# Fitting a nanobody to a helical site on a protein adenylyltransferase

The site on this protein adenylyltransferase posed a mixed chemical problem. Its helices carried aliphatic side chains among charged ones, with an acidic loop nearby. A binder had to cover nonpolar surface while compensating any polar groups it took away from water.

Target sequence: MEDLKKIIVPVLRRYGVRRAAVFGSFARGEAREDSDLDIIVEFEEGRSLLDLAGLKVELEDVLGRRVDVVTYGSLHPLLRERVLKEEKRIL

Starting nanobody (VHH): QVQLVESGGGLVQPGGSLRLSCAASGFPFEIYRMSWVRQAPGEGFEWVSSIIRGEPVQDGDSAKGRFTTSRDDAKNTLYLQMSNLQPEDTGVYYCATGLNRKRPGSGRSWGQGTQVTVSS

Backbone model:
């Protein structure tokens, strides 16, 4: 987890992310070598869907694995409670 | 603006050794998973190895016991030390970013490659 943060946080800051957490298999300690990374972020004001798309692309380039990036405001209500219970904050 | 430049390839006899380098620029090298991939004449890409901060080096079957992957983050350079080379190791060796080892051709950024030829 600490090495993952040292890799990801610099990228997050370049894209204007002010809060971030992992969820899914990485948060549960169940990640395998081929697991996707699920990350939820909150951007600073003035950021757009282009920033979200760019962040996903760069994280995938950095990590060599699929990364799913969502925002707190975009969570479907049915998923929100589960994600917030299991998330592990990294930023 | 990402640049990857491989070097160190050449002609060697079976059983010989080579050290490949990949000079990187245009991105924060130290946080990136870096991979070696090779392609024999007329064949698809084969994953050789990957290295990322905080994890053991991951080696493909062709690399285990014979090749050593390392990096020097201060010099933005990835290395592949190859030993006991055999004719089957002949091919073009590339460094890449964004590579999924299960799909060796999936890299986002690639160097031009360096030719390794092991003559029998």
């Amino acid at each position: 987890m600490e090495d993952l943060k040292k890799i990801i946080v610099p990228v997050l800051r370049r894209y204007g992310v002010r809060r971030a957490a992992v969820f899914g298999s990485f948060a549960r300690g169940e990640a395998r070598e081929d697991s996707d990374l699920d990350i939820i972020v909150e951007f600073e004001e003035g950021r757009s869907l282009l920033d979200l798309a760019g962040l996903k692309v760069e994280l995938e380039d950095v990590l060599g694995r699929r990364v799913d990036v969502v925002t707190y405001g975009s969570l479907h209500p049915l998923l929100r409670e589960r994600v917030l219970k299991e998330e592990k904050r990294i930023l | 603006q990402v640049q990857l430049v491989e070097s160190g390839g050449g002609l060697v006899q079976p059983g010989g050794s080579l050290r490949l380098s990949c000079a990187a620029s245009g991105f924060p090298f130290e946080i990136y998973r870096m991979s070696w991939v090779r392609q024999a004449p007329g064949e698809g890409f084969e994953w050789v190895s990957s290295i990322i901060r905080g994890e053991p080096v991951q080696d493909g079957d062709s690399a285990k016991g014979r090749f050593t992957t390392s990096r020097d983050d201060a010099k933005n350079t990835l290395y592949l030390q190859m030993s006991n080379l055999q004719p089957e190791d002949t091919g073009v060796y590339y460094c890449a970013t964004g590579l999924n080892r299960k799909r060796p051709g999936s890299g986002r950024s690639w160097g031009q490659g360096t030719q390794v030829t092991v003559s029998s």

All structures and binding effects described here were inferred by computation, and none was measured. Numbering runs sequentially along each chain, not by an antibody scheme. Target residues are labelled as such, and all others belong to the nanobody. Each step made one mutation in the parent, the best design up to that point.

## CDR3 and CDR1 at the end of a target helix

Step 1 made G98S in CDR3, where the glycine backbone hydrogen-bonded to target D61, including to its main chain. Predicted affinity was far lower, and no reliable bound structure emerged. Such a close backbone approach may have left no room for a side chain.

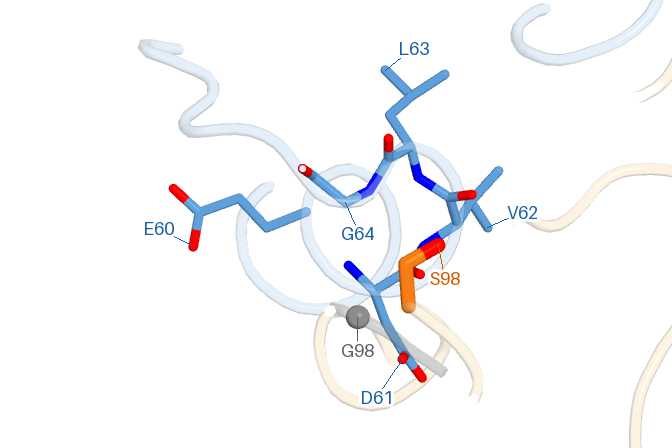
G98S overlaid on the parent's pose near target D61 and V62, with the old residue gray, the new one orange and target residues blue. These views use one predicted model apiece and draw its polar contacts as dashes; the description keeps to bonds found in a majority of the models.

Step 2 tried G98P at the same backbone contact with target D61. The predicted effect was strongly negative, and the variant could not be placed with confidence. Proline lacks an amide hydrogen and restricts the backbone, either of which could have disrupted the pairing.

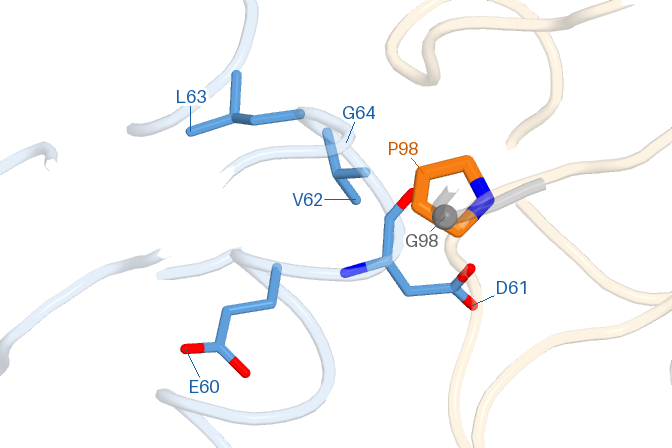
G98P laid onto the parent's pose beside target E60 through G64.

In step 3, R108L replaced a CDR3 arginine that rested against target D61. This variant was predicted to bind far worse, with no dependable pose. Losing a positive charge beside an acidic stretch of helix was a plausible cause.

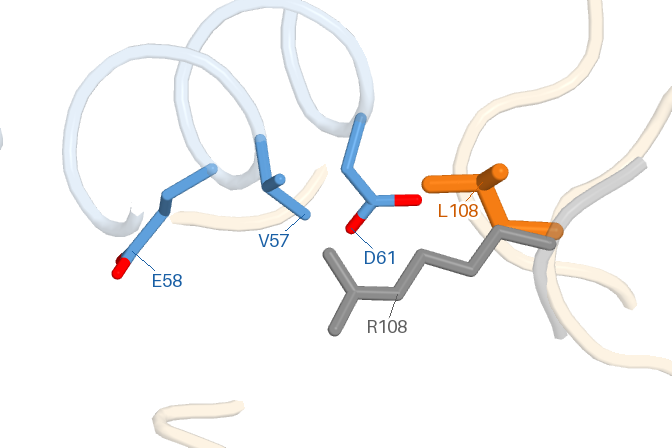
R108L with target V57, E58 and D61.

Step 4 introduced R33P in CDR1. R33 shared a main-chain hydrogen bond with target V62, touched target L63 and bonded to its backbone, and sat near the like-charged target R65. Predicted affinity was much lower, and the binding geometry was unresolved. Any relief of charge repulsion was probably outweighed by proline's disturbance of the hydrogen bonds.

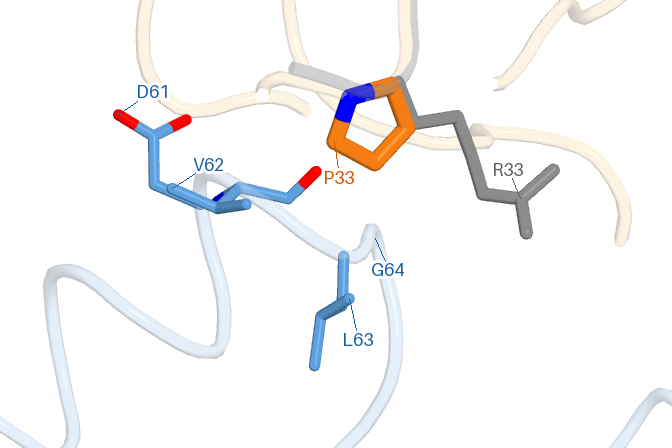
R33P superimposed on the parent's pose near target V62 and L63.

Step 5, Y32D, changed the CDR1 tyrosine that lay against target D61 and V62. The predicted effect was large and negative. No convincing complex formed in the model, perhaps because aspartate removed the ring's packing surface and brought negative charge toward target E58 and D61.

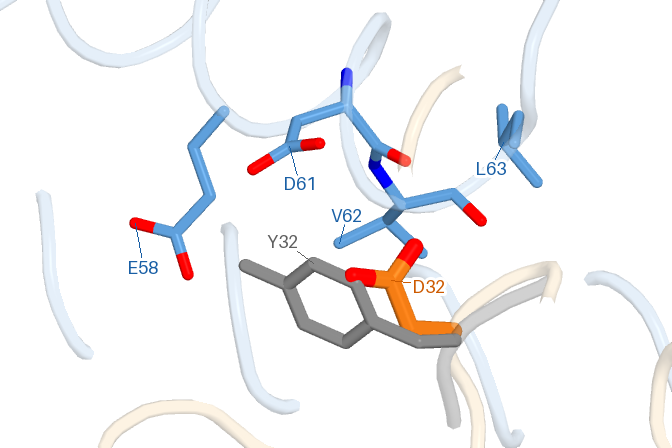
Y32D on the parent's pose, with target E58, D61 and V62.

Step 6 made T97V in CDR3, where threonine hydrogen-bonded to target D61. The nanobody was predicted to bind much worse, and its placement became uncertain. Valine is nearly the same shape as threonine, so the missing hydroxyl was the likely cause.

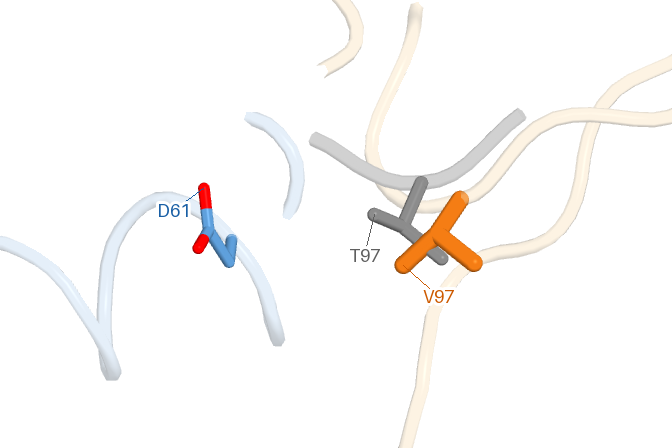
T97V beside target D61.

## CDR2 against the target's N-terminal helix

Step 7 applied R53L to the starting design, whose CDR2 arginine leaned on target K6. Predicted affinity was higher, and the mutation was carried forward. L53 packed against target I7 instead, so the gain probably came from trading a contact between like charges for a well-fitted hydrophobic one.

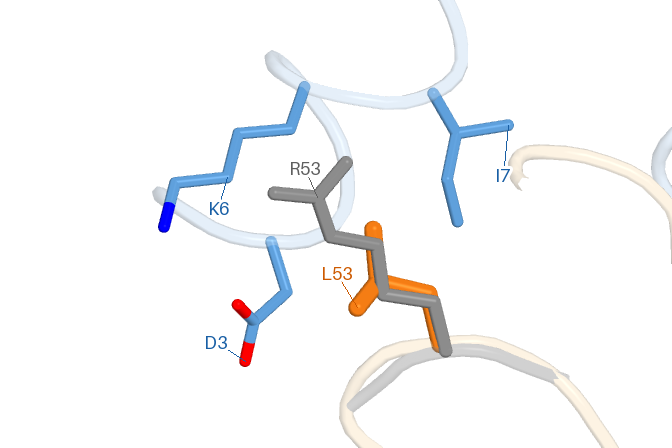
R53L with target D3, K6 and I7.

## The contacts around target D61

Step 8 made R108K, changing the arginine alongside target D61. Predicted affinity was essentially unchanged, and the parent kept R108. Lysine preserved the contact. Set beside the leucine result, this suggested that a long, positive side chain mattered more than arginine's particular head group.

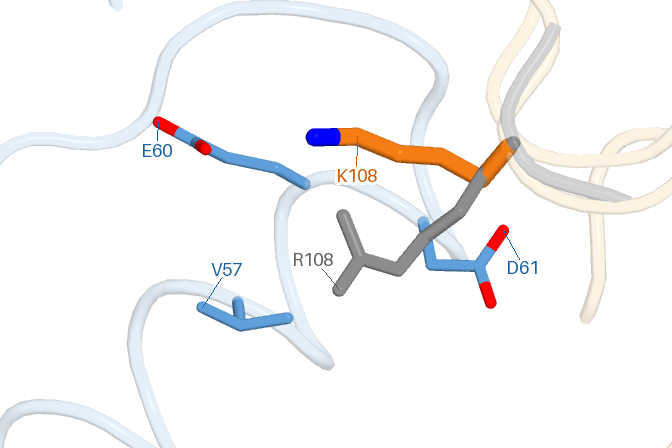
R108K with target V57, E60 and D61.

In step 9, G98R replaced the glycine whose backbone bonded to target D61. The predicted effect was sharply negative, leaving no trustworthy pose. Even a charge complementary to the aspartate fared like serine and proline, pointing to a need for glycine's small size or backbone freedom.

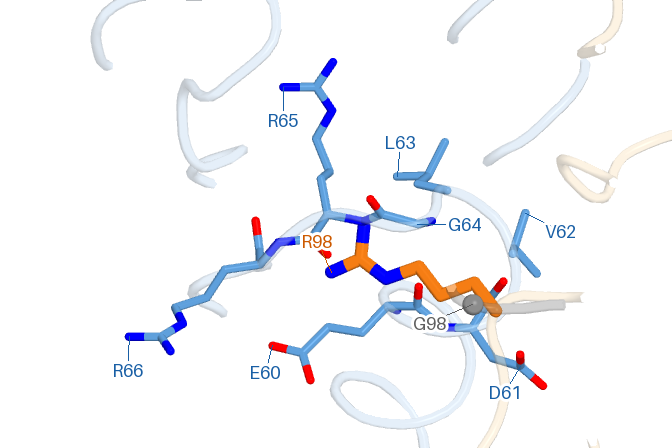
G98R laid onto the parent's pose along target E60 through R66.

Step 10 tried T97L at the threonine that hydrogen-bonded to target D61. Far lower predicted affinity followed, without a well-defined complex. Leucine, like valine, had no hydroxyl to offer, and extra nonpolar bulk apparently could not substitute.

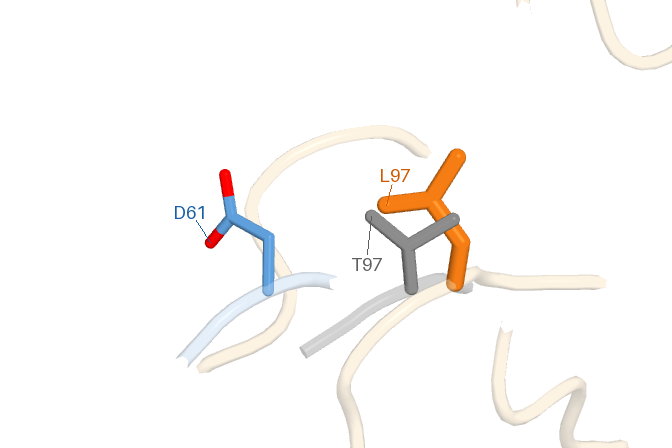
T97L next to target D61.

Step 11 was Y32K, at the ring covering target D61 and V62. The variant was predicted to bind far worse, and its orientation was uncertain. With both charges now disfavored here, lost aromatic packing seemed a better explanation than repulsion alone.

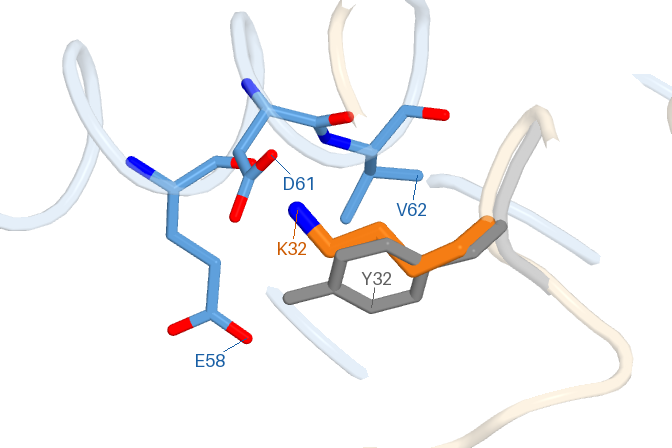
Y32K overlaid on the parent's pose by target E58, D61 and V62.

## CDR2 between the target helices

Step 12 introduced G54K at a CDR2 glycine that only grazed target D3. Predicted affinity was much lower, and no bound arrangement was credible. So slight a contact did not explain the loss, though the loop may have needed glycine to hold its shape.

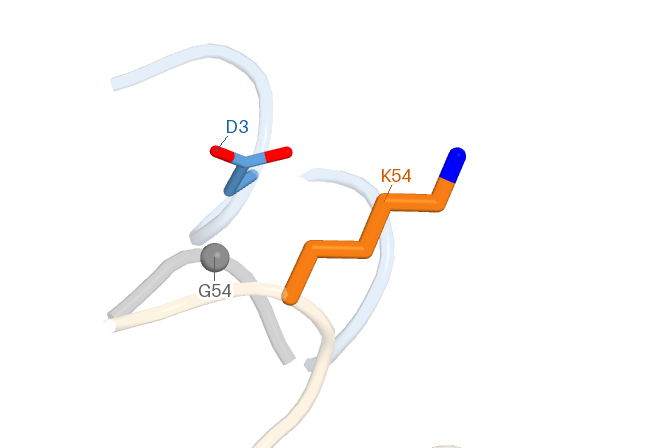
G54K placed on the parent's pose near target D3.

Step 13 made I52Q, replacing an isoleucine that touched target I7 and L63. The predicted effect was positive, and the new parent carried both Q52 and L53. Glutamine kept the contact with target I7 and exchanged packing on target L63 for a hydrogen bond to the backbone of target V62. Elsewhere, Y32 gained a hydrogen bond to target E58, and R108 reached target V57. The amide probably helped by satisfying an exposed backbone group at the helix end, although those other contacts may have contributed.

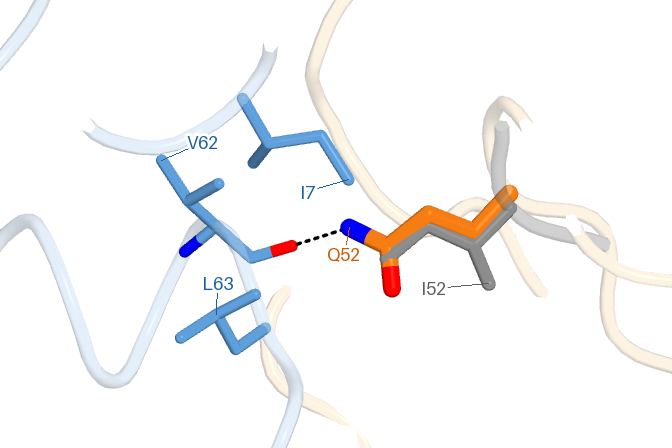
I52Q with target I7, V62 and L63.

In step 14, L53F put an aromatic ring where leucine met target I7. This design was predicted to bind worse. F53 touched target D3 and K6 as well as I7, but spreading a nonpolar ring over charged residues may have cost more in lost hydration than it returned.

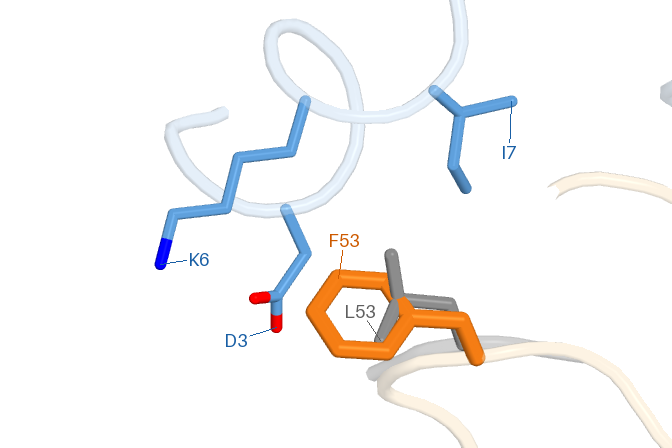
L53F beside target D3, K6 and I7.

## The CDR3 rim and the patch around target I7

Step 15 made L99F in CDR3, where leucine just brushed target G64. The predicted effect was about neutral, so the parent stayed. F99 remained equally peripheral, while K102 gained packing against target D34 and Y32 lost its hydrogen bond to target E58. These shifts may have offset each other.

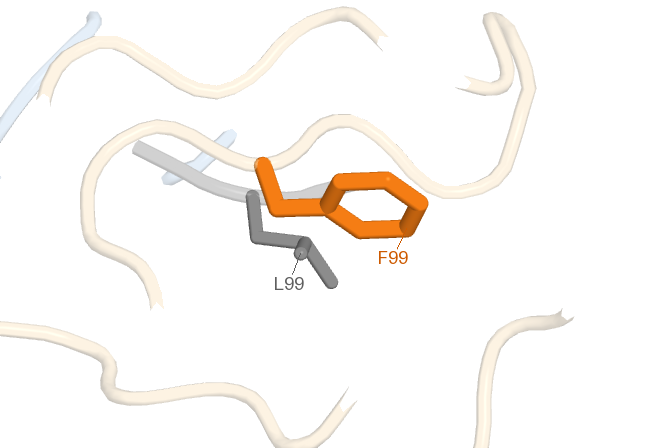
L99F, with no target residue near enough to be drawn.

Step 16, L53I, exchanged the CDR2 leucine on target I7 for its isomer. Predicted affinity was lower. I53 still touched target I7, and Q58 regained a hydrogen bond to target E33 that the starting design had made, so the contacts did not account for the result. Branching closer to the backbone may have suited the loop less well.

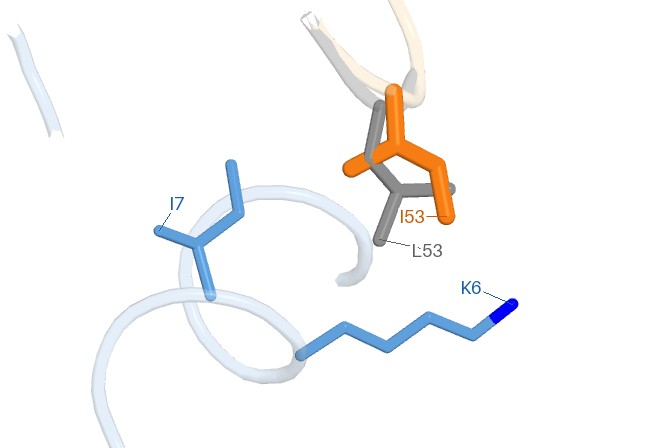
L53I with target K6 and I7.

Step 17 made I31L in CDR1, where isoleucine lay against target I7 and V62. The predicted effect was negative. L31 contacted target P10 instead, suggesting that its different branching drew it off the patch joining the two helices.

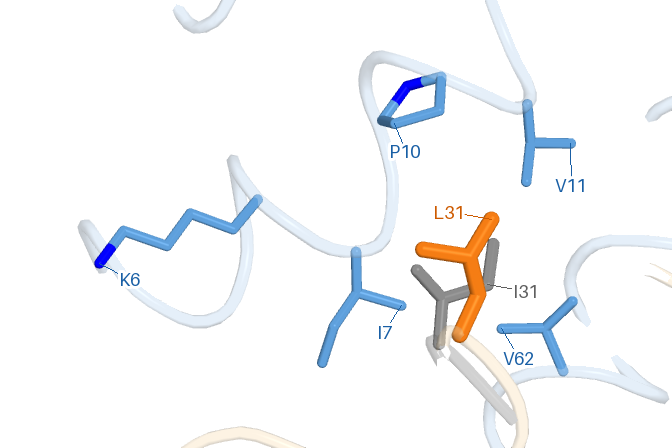
I31L among target I7, P10, V11 and V62.

## The whole interface

The best design overall carried I52Q and R53L. It was predicted to bind better than the start, with moderate confidence in the modelled interface.

Final sequence: QVQLVESGGGLVQPGGSLRLSCAASGFPFEIYRMSWVRQAPGEGFEWVSSIQLGEPVQDGDSAKGRFTTSRDDAKNTLYLQMSNLQPEDTGVYYCATGLNRKRPGSGRSWGQGTQVTVSS

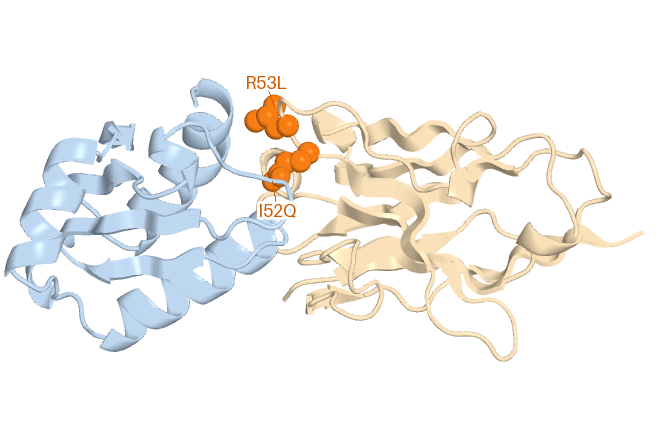
The final complex, with the target pale blue, the nanobody pale orange and the side chains that differ from the start as orange spheres.

The predictions favored a binder that gripped the helix end at target D61, V62 and L63 through hydrogen bonds. That meant glycine at 98, a threonine hydroxyl at 97, a backbone free to pair at 33 and a glutamine amide at 52. Tyrosine at 32 supplied aromatic packing, and position 108 accepted either arginine or lysine. Around target I7, aliphatic shape mattered, with isoleucine preferred at 31 and leucine at 53. R101 kept a salt bridge to target E33, though its contribution went untested.

The predictions argued against replacing G54 or G98, putting proline at 33, placing a charge at 32, or making 97 or 108 aliphatic. They also disfavored arginine or phenylalanine at 53 and isomer swaps at 31 and 53, and found no benefit in a larger side chain at 99.